The target was the nucleoid-associated protein AUI08_10810 from Gemmatimonadota, possibly a single domain of it.

Target sequence: MADLSSLLQLSQQMQGRLTEIQTQLAQQTLTVSAGGGMVQATVDGRGHIRAIKIDPQAVSQGDVEMLEDLVLAAVAEAQKRAAELYQAEVRKLASGLPFPFQLPL

Starting antibody Fv: VH: QVQLQETGGGLVQPGGSMKISCVTSGFDFRLSAMSWVRQSPGKGLEWVAEIMFKLKKLTTYYAPSVKGRFTVSRDDSQNMVYLQMNNLRAEDTGIYYCAQSDPVIYAFQYWGQGTTVTVSS VL: DIVLTQTPLTLPVSPGQRATISCRASQSLLKFDNNYLNWYQQKPGQPPKLLVHAALFLNSGVPARFSGSGSGTDFTLTIHPVEPEDFATYYCQQSHEPPYTFGGGTKLEIK

The predicted pose of the binder on its target:
């Protein structure tokens, strides 16, 4: 018969490990380059925007709408990658559980 | 829905010329770099040419094996890319794919079904 | 030109097993903090299909049983568990600089 105390302790341990993953990811950054370096977007591991860098040559072209779309593309991809890295860490944690267990997020 | 359709392939004699085309839809063509990639049993997959988008001044790049003989171009108003192939050689034989590179992925994300170019006497 | 060397050339596996395919680049593919190494699947009579970009990131719609890893010059594609639809040829490709180059391919075969 499964011990309820042991199941509760496992649940608390897994929540602690999720918090550790998010804390470590928040200290990391990733950068996405768009348009061969014309725009760079940097986010932290939780997807918060830290920096945007625009090559002056992209500004001198005068096509503001295309530049805006390129910035949006860079930021969106950077945030997507941050989410994918988090999900990969969560899947590693889930694969170590003693029975089928689907973690939130 | 994303579509890429190559046309214009066929049989051509060595030294001859051929122009192939790719019509596209379903993605933002104006921000896409477009490439031609060919495949043959003897050489596998080989990138041939790339044309950048307007913000990159439509810069073109070529594989060494085709530089000086092939010209890539695009028509943004019709969402089309072209490959003019001159002085064709037997080693140019293969299936020619049109491929799209997203401005942030830096990979060939979408591919056409290909058109076959055969260079033979 | 950047040469990509894939190993093995042929990889026999049984469904449910783990497949590991290696790609080694003749120079570092690291640029702007990203590794410009991509993985494609190709089945007979079809164009290549993008699986992984920037060494690590799954293309949209690609099952989670696929994963990419590695950095610099050494990269790996892992499939676990292998499903019947995964028997195909796999190519690595670098987008670090023109001319963009492909590996020679690895044929995943049923054991």
């Amino acid at each position: 018969m499964a011990d309820l105390s042991s199941l509760l302790q496992l649940s608390q341990q897994m929540q602690g490990r999720l918090t550790e993953i998010q804390t470590q990811l928040a200290q990391q950054t990733l950068t996405v380059s768009a348009g061969g370096g014309m725009v760079q977007a940097t986010v932290d591991g939780r997807g918060h925007i830290r920096a945007i860098k625009i090559d002056p040559q992209a500004v001198s072209q005068g096509d503001v709408e295309m530049l805006e779309d390129l910035v949006l593309a860079a930021v969106a991809e950077a945030q997507k990658r941050a989410a994918e890295l988090y999900q990969a860490e969560v899947r590693k944690l889930a694969s170590g559980l003693p029975f089928p267990f689907q973690l939130p997020l | 829905q994303v579509q890429l359709q190559e046309t214009g392939g066929g049989l051509v004699q060595p030294g001859g010329s051929m122009k192939i085309s790719c019509v596209t839809s379903g993605f933002d063509f104006r921000l896409s770099a477009m490439s031609w990639v060919r495949q043959s049993p003897g050489k596998g997959l080989e990138w041939v040419a790339e044309i950048m988008f307007k913000l990159k001044k439509l810069t073109t790049y070529y594989a060494p094996s085709v530089k000086g003989r092939f010209t890539v171009s695009r028509d943004d108003s019709q969402n089309m890319v072209y490959l003019q192939m001159n002085n064709l050689r037997a080693e140019d034989t293969g299936i020619y794919y049109c491929a799209q590179s997203d401005p942030v992925i830096y990979a060939f994300q979408y591919w056409g079904q290909g058109t076959t170019v055969t260079v033979s006497s | 030109d950047i040469v990509l060397t894939q190993t093995p050339l042929t990889l026999p596996v049984s469904p449910g097993q783990r497949a590991t395919i290696s790609c080694r680049a003749s120079q570092s593919l690291l640029k702007f903090d990203n590794n410009y190494l991509n993985w494609y699947q190709q089945k007979p009579g079809q164009p290549p299909k993008l699986l992984v970009h920037a060494a690590l990131f799954l293309n949209s719609g690609v099952p989670a049983r696929f994963s990419g890893s590695g950095s610099g010059t050494d990269f790996t594609l892992t499939i676990h568990p292998v499903e019947p639809e995964d028997f195909a040829t796999y190519y690595c490709q670098q987008s670090h600089e023109p001319p963009y180059t492909f590996g020679g391919g690895t044929k995943l075969e049923i054991k």

The site combined a strand (T31 to A34), a glycine loop (G35 to G37) leading to M38, and a helical surface bearing hydrophobic M66 and L70 and charged D69, E77, R81 and E84. Antibody residues are marked HC (heavy chain) or LC (light chain) and numbered sequentially along each chain; unmarked residues belong to the target. All structures and binding outcomes here were predicted, not measured. Each variant was built from and compared with the best design so far, called the reference.

The first variant combined HC F53Q with LC N34Q/A54E. HC F53 had rested on G35, LC N34 had hydrogen-bonded to R81 and the T31 backbone, and LC A54 had grazed R81. The variant was predicted to bind worse. LC E54 formed a salt bridge with R81, but LC Q34 kept only the R81 bond and HC Q53 made no lasting contact. The losses apparently outweighed the new ion pair.

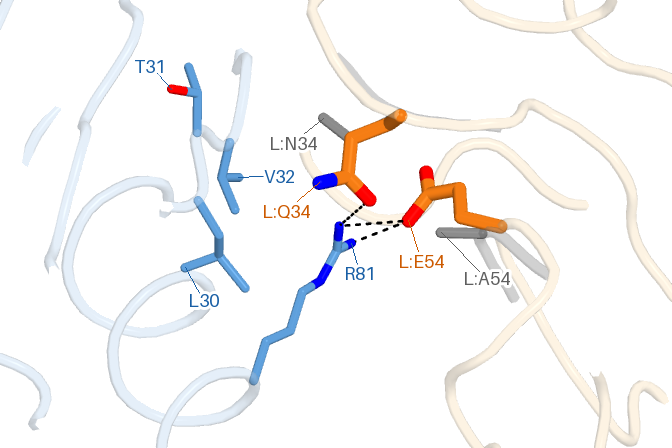
LC N34Q/A54E beside target T31 and R81, with old side chains gray, new ones orange and target residues blue. The close-ups each come from a single predicted structure, whose polar contacts are dashed; some don't hold up in repeat predictions, and the text doesn't count them.

HC Y106A shortened a CDR-H3 tyrosine that had packed on S33 and G36 and hydrogen-bonded to S33 and the backbone from S33 to G36. In the model, this strongly disfavored complex formation. Alanine made no steady contact, and a new backbone bond from HC K56 to Q61 did not compensate. Glycines leave their backbone exposed, and a methyl group was probably too small to cover it.

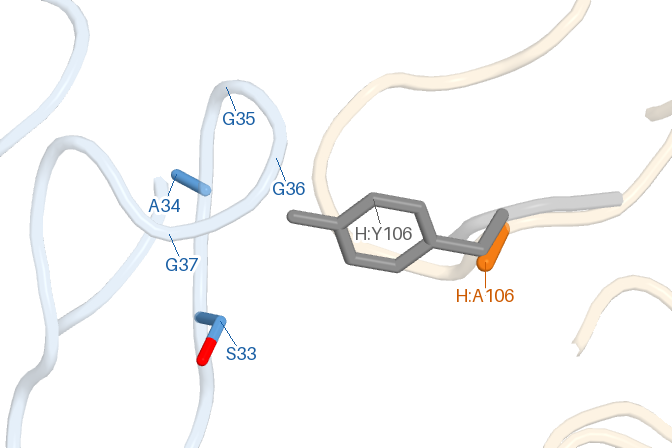
HC Y106A beside target S33 to G37.

HC L31I came with LC N34K/F57W. HC L31 had packed on M66 and D69, LC N34 had bonded to T31 and R81, and LC F57 had lain against R81, E84 and L85. With these replacements, expected affinity was far lower. No reliable complex emerged, so the cause remained open, though lysine near R81 or a bulkier ring could have interfered.

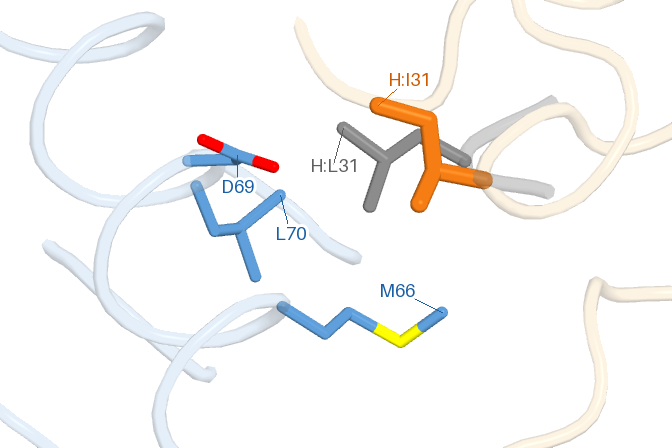
HC L31I, laid onto the reference pose, near target M66, D69 and L70.

LC H53L replaced a framework histidine that only brushed E77 and R81. It was a major setback for predicted binding, leaving no dependable pose. Such light contacts did not explain the result; the histidine may have supported neighboring loops or suited the charged surroundings better than leucine.

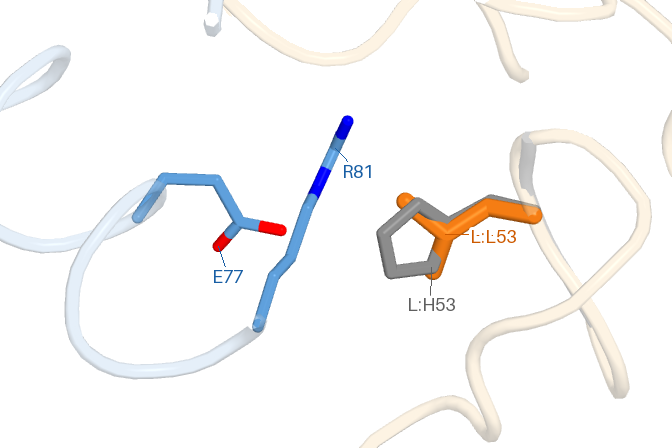
LC H53L, superimposed on the reference pose, near target E77 and R81.

HC P103R was joined by LC D33G/L58M. HC P103 had packed on L70 and made a backbone-to-backbone bond with G35, while LC D33 had no steady contact and LC L58 skimmed E84. The set kept computed affinity near the reference level. HC R103 retained the proline's contacts, reached A73 and paired with D69, but HC R30 switched its salt bridge from D69 to D63. One arginine thus seemed merely to take over from another, while the LC positions stayed peripheral.

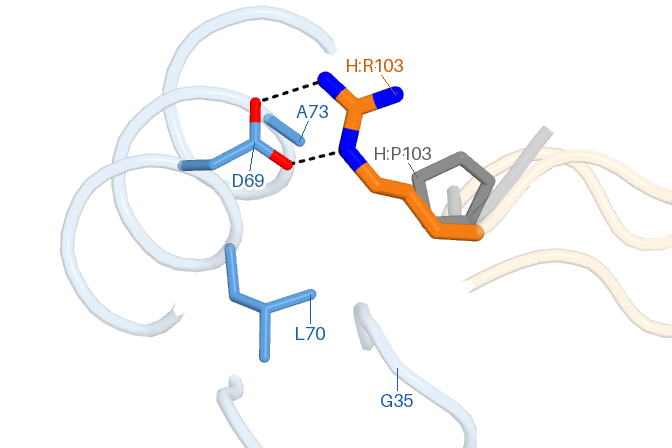
HC P103R among target G35, D69, L70 and A73.

HC Y106F removed the hydroxyl from the tyrosine bonded along S33 to G36. This variant was predicted to bind about as well. Phenylalanine lost the hydrogen bonds but still packed on G36. Set beside the alanine result, this suggested that the ring mattered more than the hydroxyl.

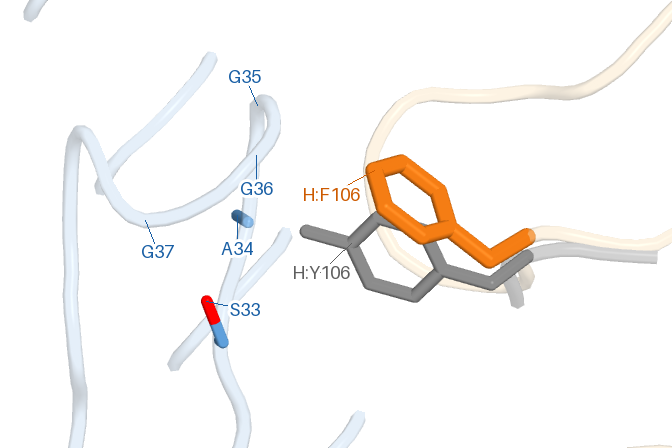
HC Y106F beside target S33 to G37.

HC K56L exchanged a CDR-H2 lysine that had packed on M38. The model indicated that it favored complex formation, and it became the reference. Leucine touched both M38 and G35; HC V104 also gained A74, while HC F53 eased away from G35. An uncharged, hydrophobic side chain probably suited the methionine and glycine surface better, since it has no charge to keep hydrated.

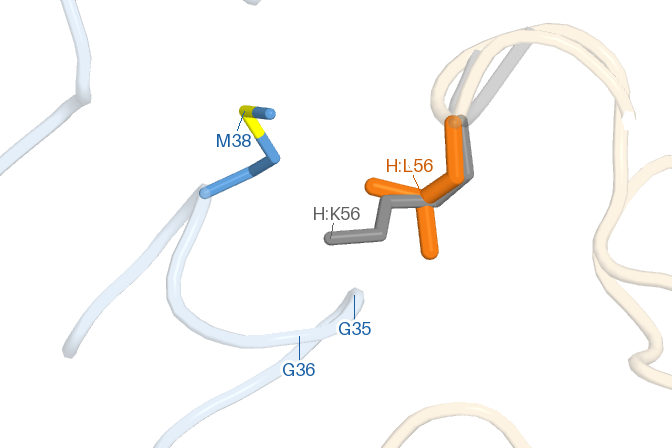
HC K56L near target G35, G36 and M38.

In HC F53P/L55F/Y106A, the old HC F53 had only grazed G35, HC L55 had packed on M38, A58, Q61 and M66, and HC Y106 had bonded along S33 to G36. Expected affinity was lower. HC F55 reached G35 and L70 while losing A58, but HC P53 and HC A106 had no steady partners, and several contacts elsewhere disappeared. Loss of the HC Y106 ring, already costly alone, was the likeliest cause.

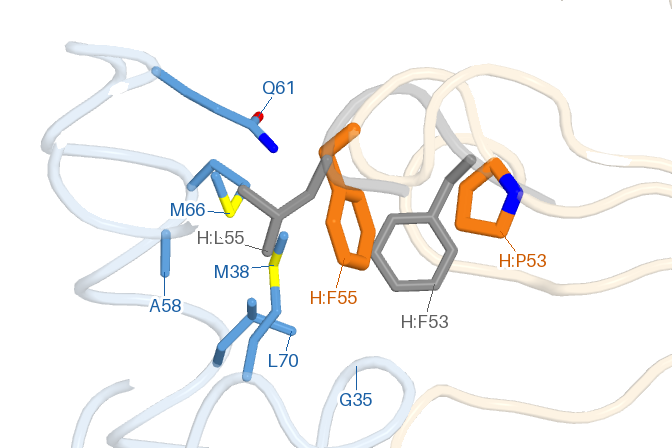
HC F53P/L55F near target G35, M38, Q61, M66 and L70.

HC L31S/Y106K with LC F57P altered the residues lying on M66 and D69, on the glycine loop, and on R81, E84 and L85, respectively. The combination was a severe setback for modelled binding, and no convincing complex formed. Two rings and a leucine had gone together, plausibly removing too much packing surface, although their shares could not be separated.

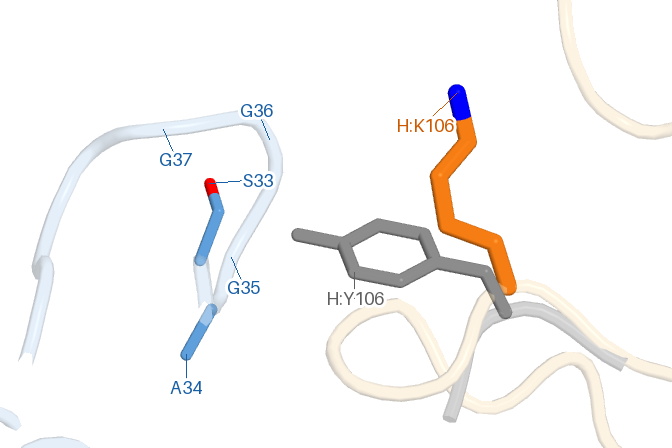
HC Y106K, laid onto the reference pose, beside target S33 to G37.

HC R30L replaced the CDR-H1 arginine that formed a salt bridge with D69. Relative to the reference, it sharply lowered predicted affinity, and the binder found no reliable pose. Leucine cannot pair with a carboxylate, and the positive charge may also have buffered repulsion between HC D28 and D69.

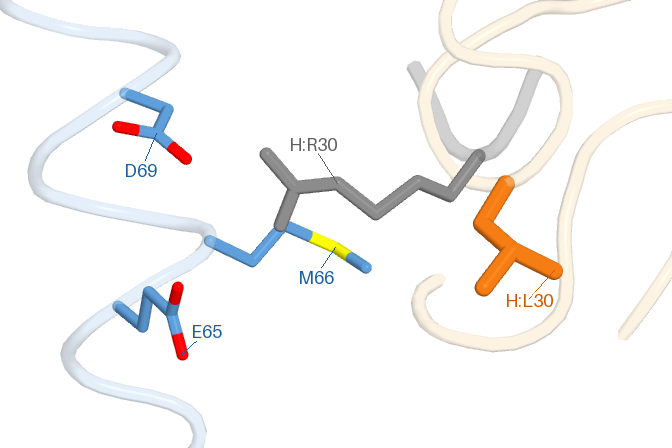
HC R30L, superimposed on the reference pose, near target E65, M66 and D69.

HC L31V/L56V with LC Y36R changed leucines on M66 and D69 and on G35 and M38, plus a tyrosine at the edge of S33. The variant was computed to bind about as well. HC V31 kept both partners, HC V56 kept M38, and LC R36 made no stable contact. HC K54 gained M66 as CDR-H3 shed some contacts. Smaller hydrophobic residues therefore seemed adequate, but the reference was retained.

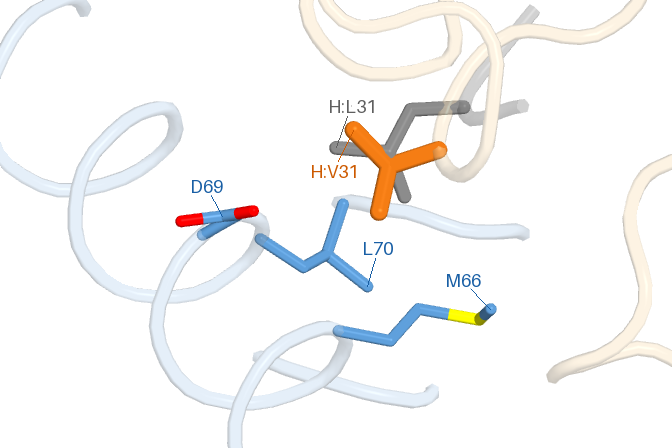
HC L31V near target M66, D69 and L70.

LC L58N made a polar replacement at a position just touching K80 and E84. It left modelled complex formation essentially unaffected. Asparagine brushed the same residues, consistent with a rim position that tolerated either chemistry.

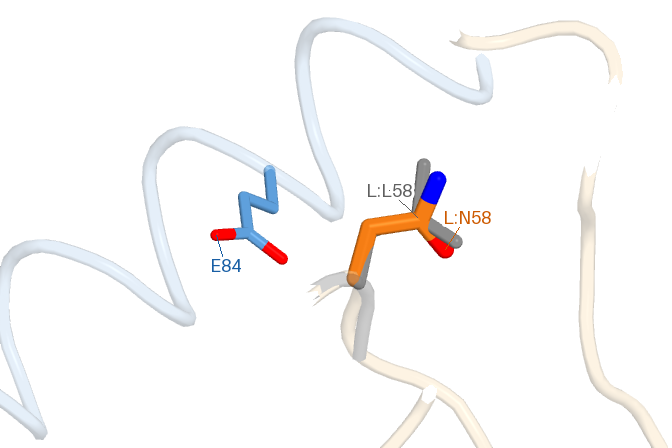
LC L58N near target E84.

HC L55F/V104T came with LC F32I. HC L55 had covered M38, A58, Q61 and M66, HC V104 had sat among V32, A34, A73, A74 and E77, and LC F32 had packed on S33. Predicted affinity was higher, and this variant became the reference. HC F55 kept the leucine's contacts and added L70, which HC L31 also reached in place of D69. HC T104 lost A74 but gained a backbone hydrogen bond to R81. LC I32 left the target, while LC D33 met T31. Fuller coverage of the hydrophobic patch was a plausible cause, though no replacement was tested alone.

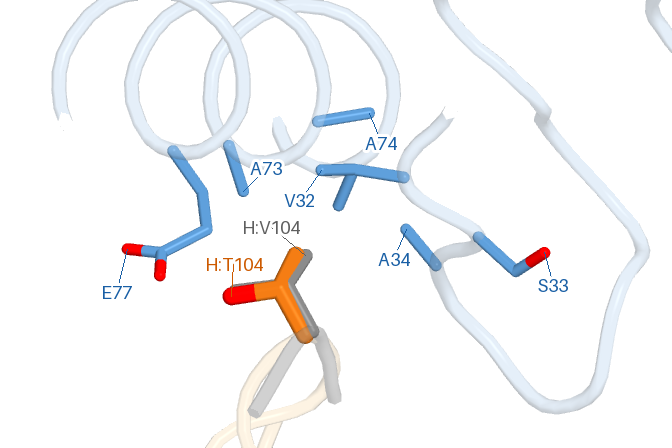
HC V104T among target V32, A34, A73, A74 and E77.

HC M52R/T104V with LC N35D restored valine in place of the threonine packed on V32, A34, A73 and E77, and changed two residues without steady contacts. The set was neutral for predicted binding and was not kept. Valine retained that packing and the backbone bond to R81, although HC I105 lost E77. The threonine hydroxyl therefore appeared dispensable.

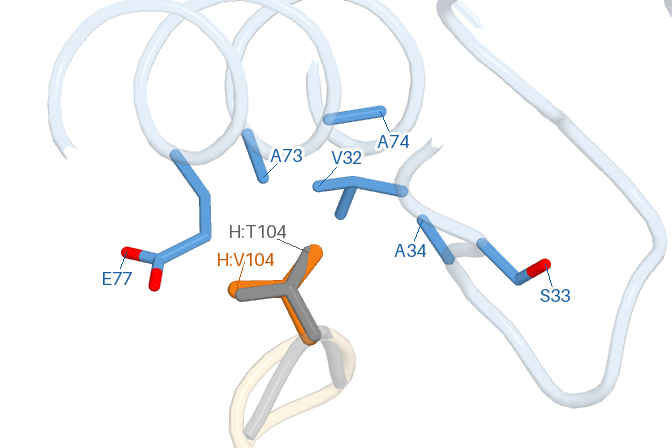
HC T104V among target V32, A34, A73 and E77.

HC D28K/P103I was paired with LC L56I. HC D28 had sat near the like-charged D69, HC P103 had engaged G35 and L70, and LC L56 had grazed E84. Together they lowered computed affinity. Yet HC K28 formed a salt bridge with D69, HC I103 added A73, and LC I56 brushed L85, while HC L31 shifted from L70 back to D69. These contacts did not readily explain the decline; losing proline's rigidity was one possibility.

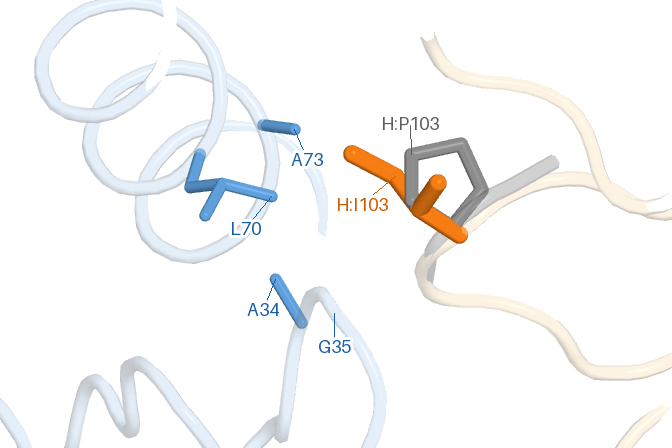
HC P103I near target A34, G35, L70 and A73.

The best design overall carried HC L55F/K56L/V104T and LC F32I. It had a confidently modelled interface and was predicted to bind better than the starting antibody.

Best design: VH: QVQLQETGGGLVQPGGSMKISCVTSGFDFRLSAMSWVRQSPGKGLEWVAEIMFKFLKLTTYYAPSVKGRFTVSRDDSQNMVYLQMNNLRAEDTGIYYCAQSDPTIYAFQYWGQGTTVTVSS VL: DIVLTQTPLTLPVSPGQRATISCRASQSLLKIDNNYLNWYQQKPGQPPKLLVHAALFLNSGVPARFSGSGSGTDFTLTIHPVEPEDFATYYCQQSHEPPYTFGGGTKLEIK

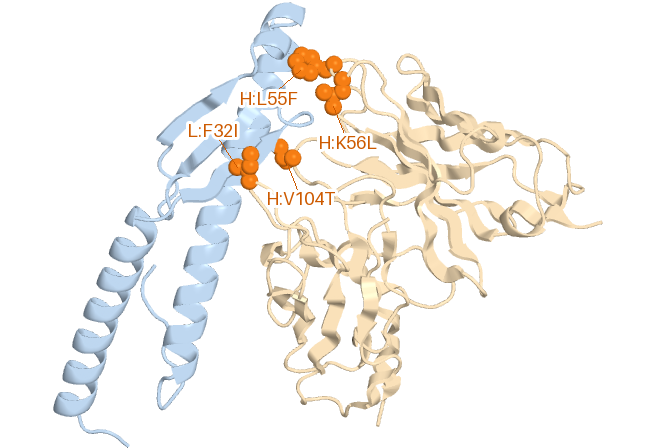
The final complex, with the target pale blue, the binder pale orange and side chains differing from the start as orange spheres.

The predictions favored hydrophobic side chains at HC 31, 55 and 56 over M38, M66 and L70, an aromatic ring at HC 106 against the strand and glycine loop, and arginine at HC 30 facing D69. A compact valine or threonine suited HC 104, between strand and helix, while HC 103 held G35 through its backbone. They also favored keeping LC H53 and, less certainly, LC N34 and LC F57 around R81, whereas LC 58 was permissive. The replacements to avoid were those that stripped the HC 106 ring, removed the HC 30 charge or put leucine at LC 53. New salt bridges to D69 or R81, tried only in combinations, brought no predicted gain.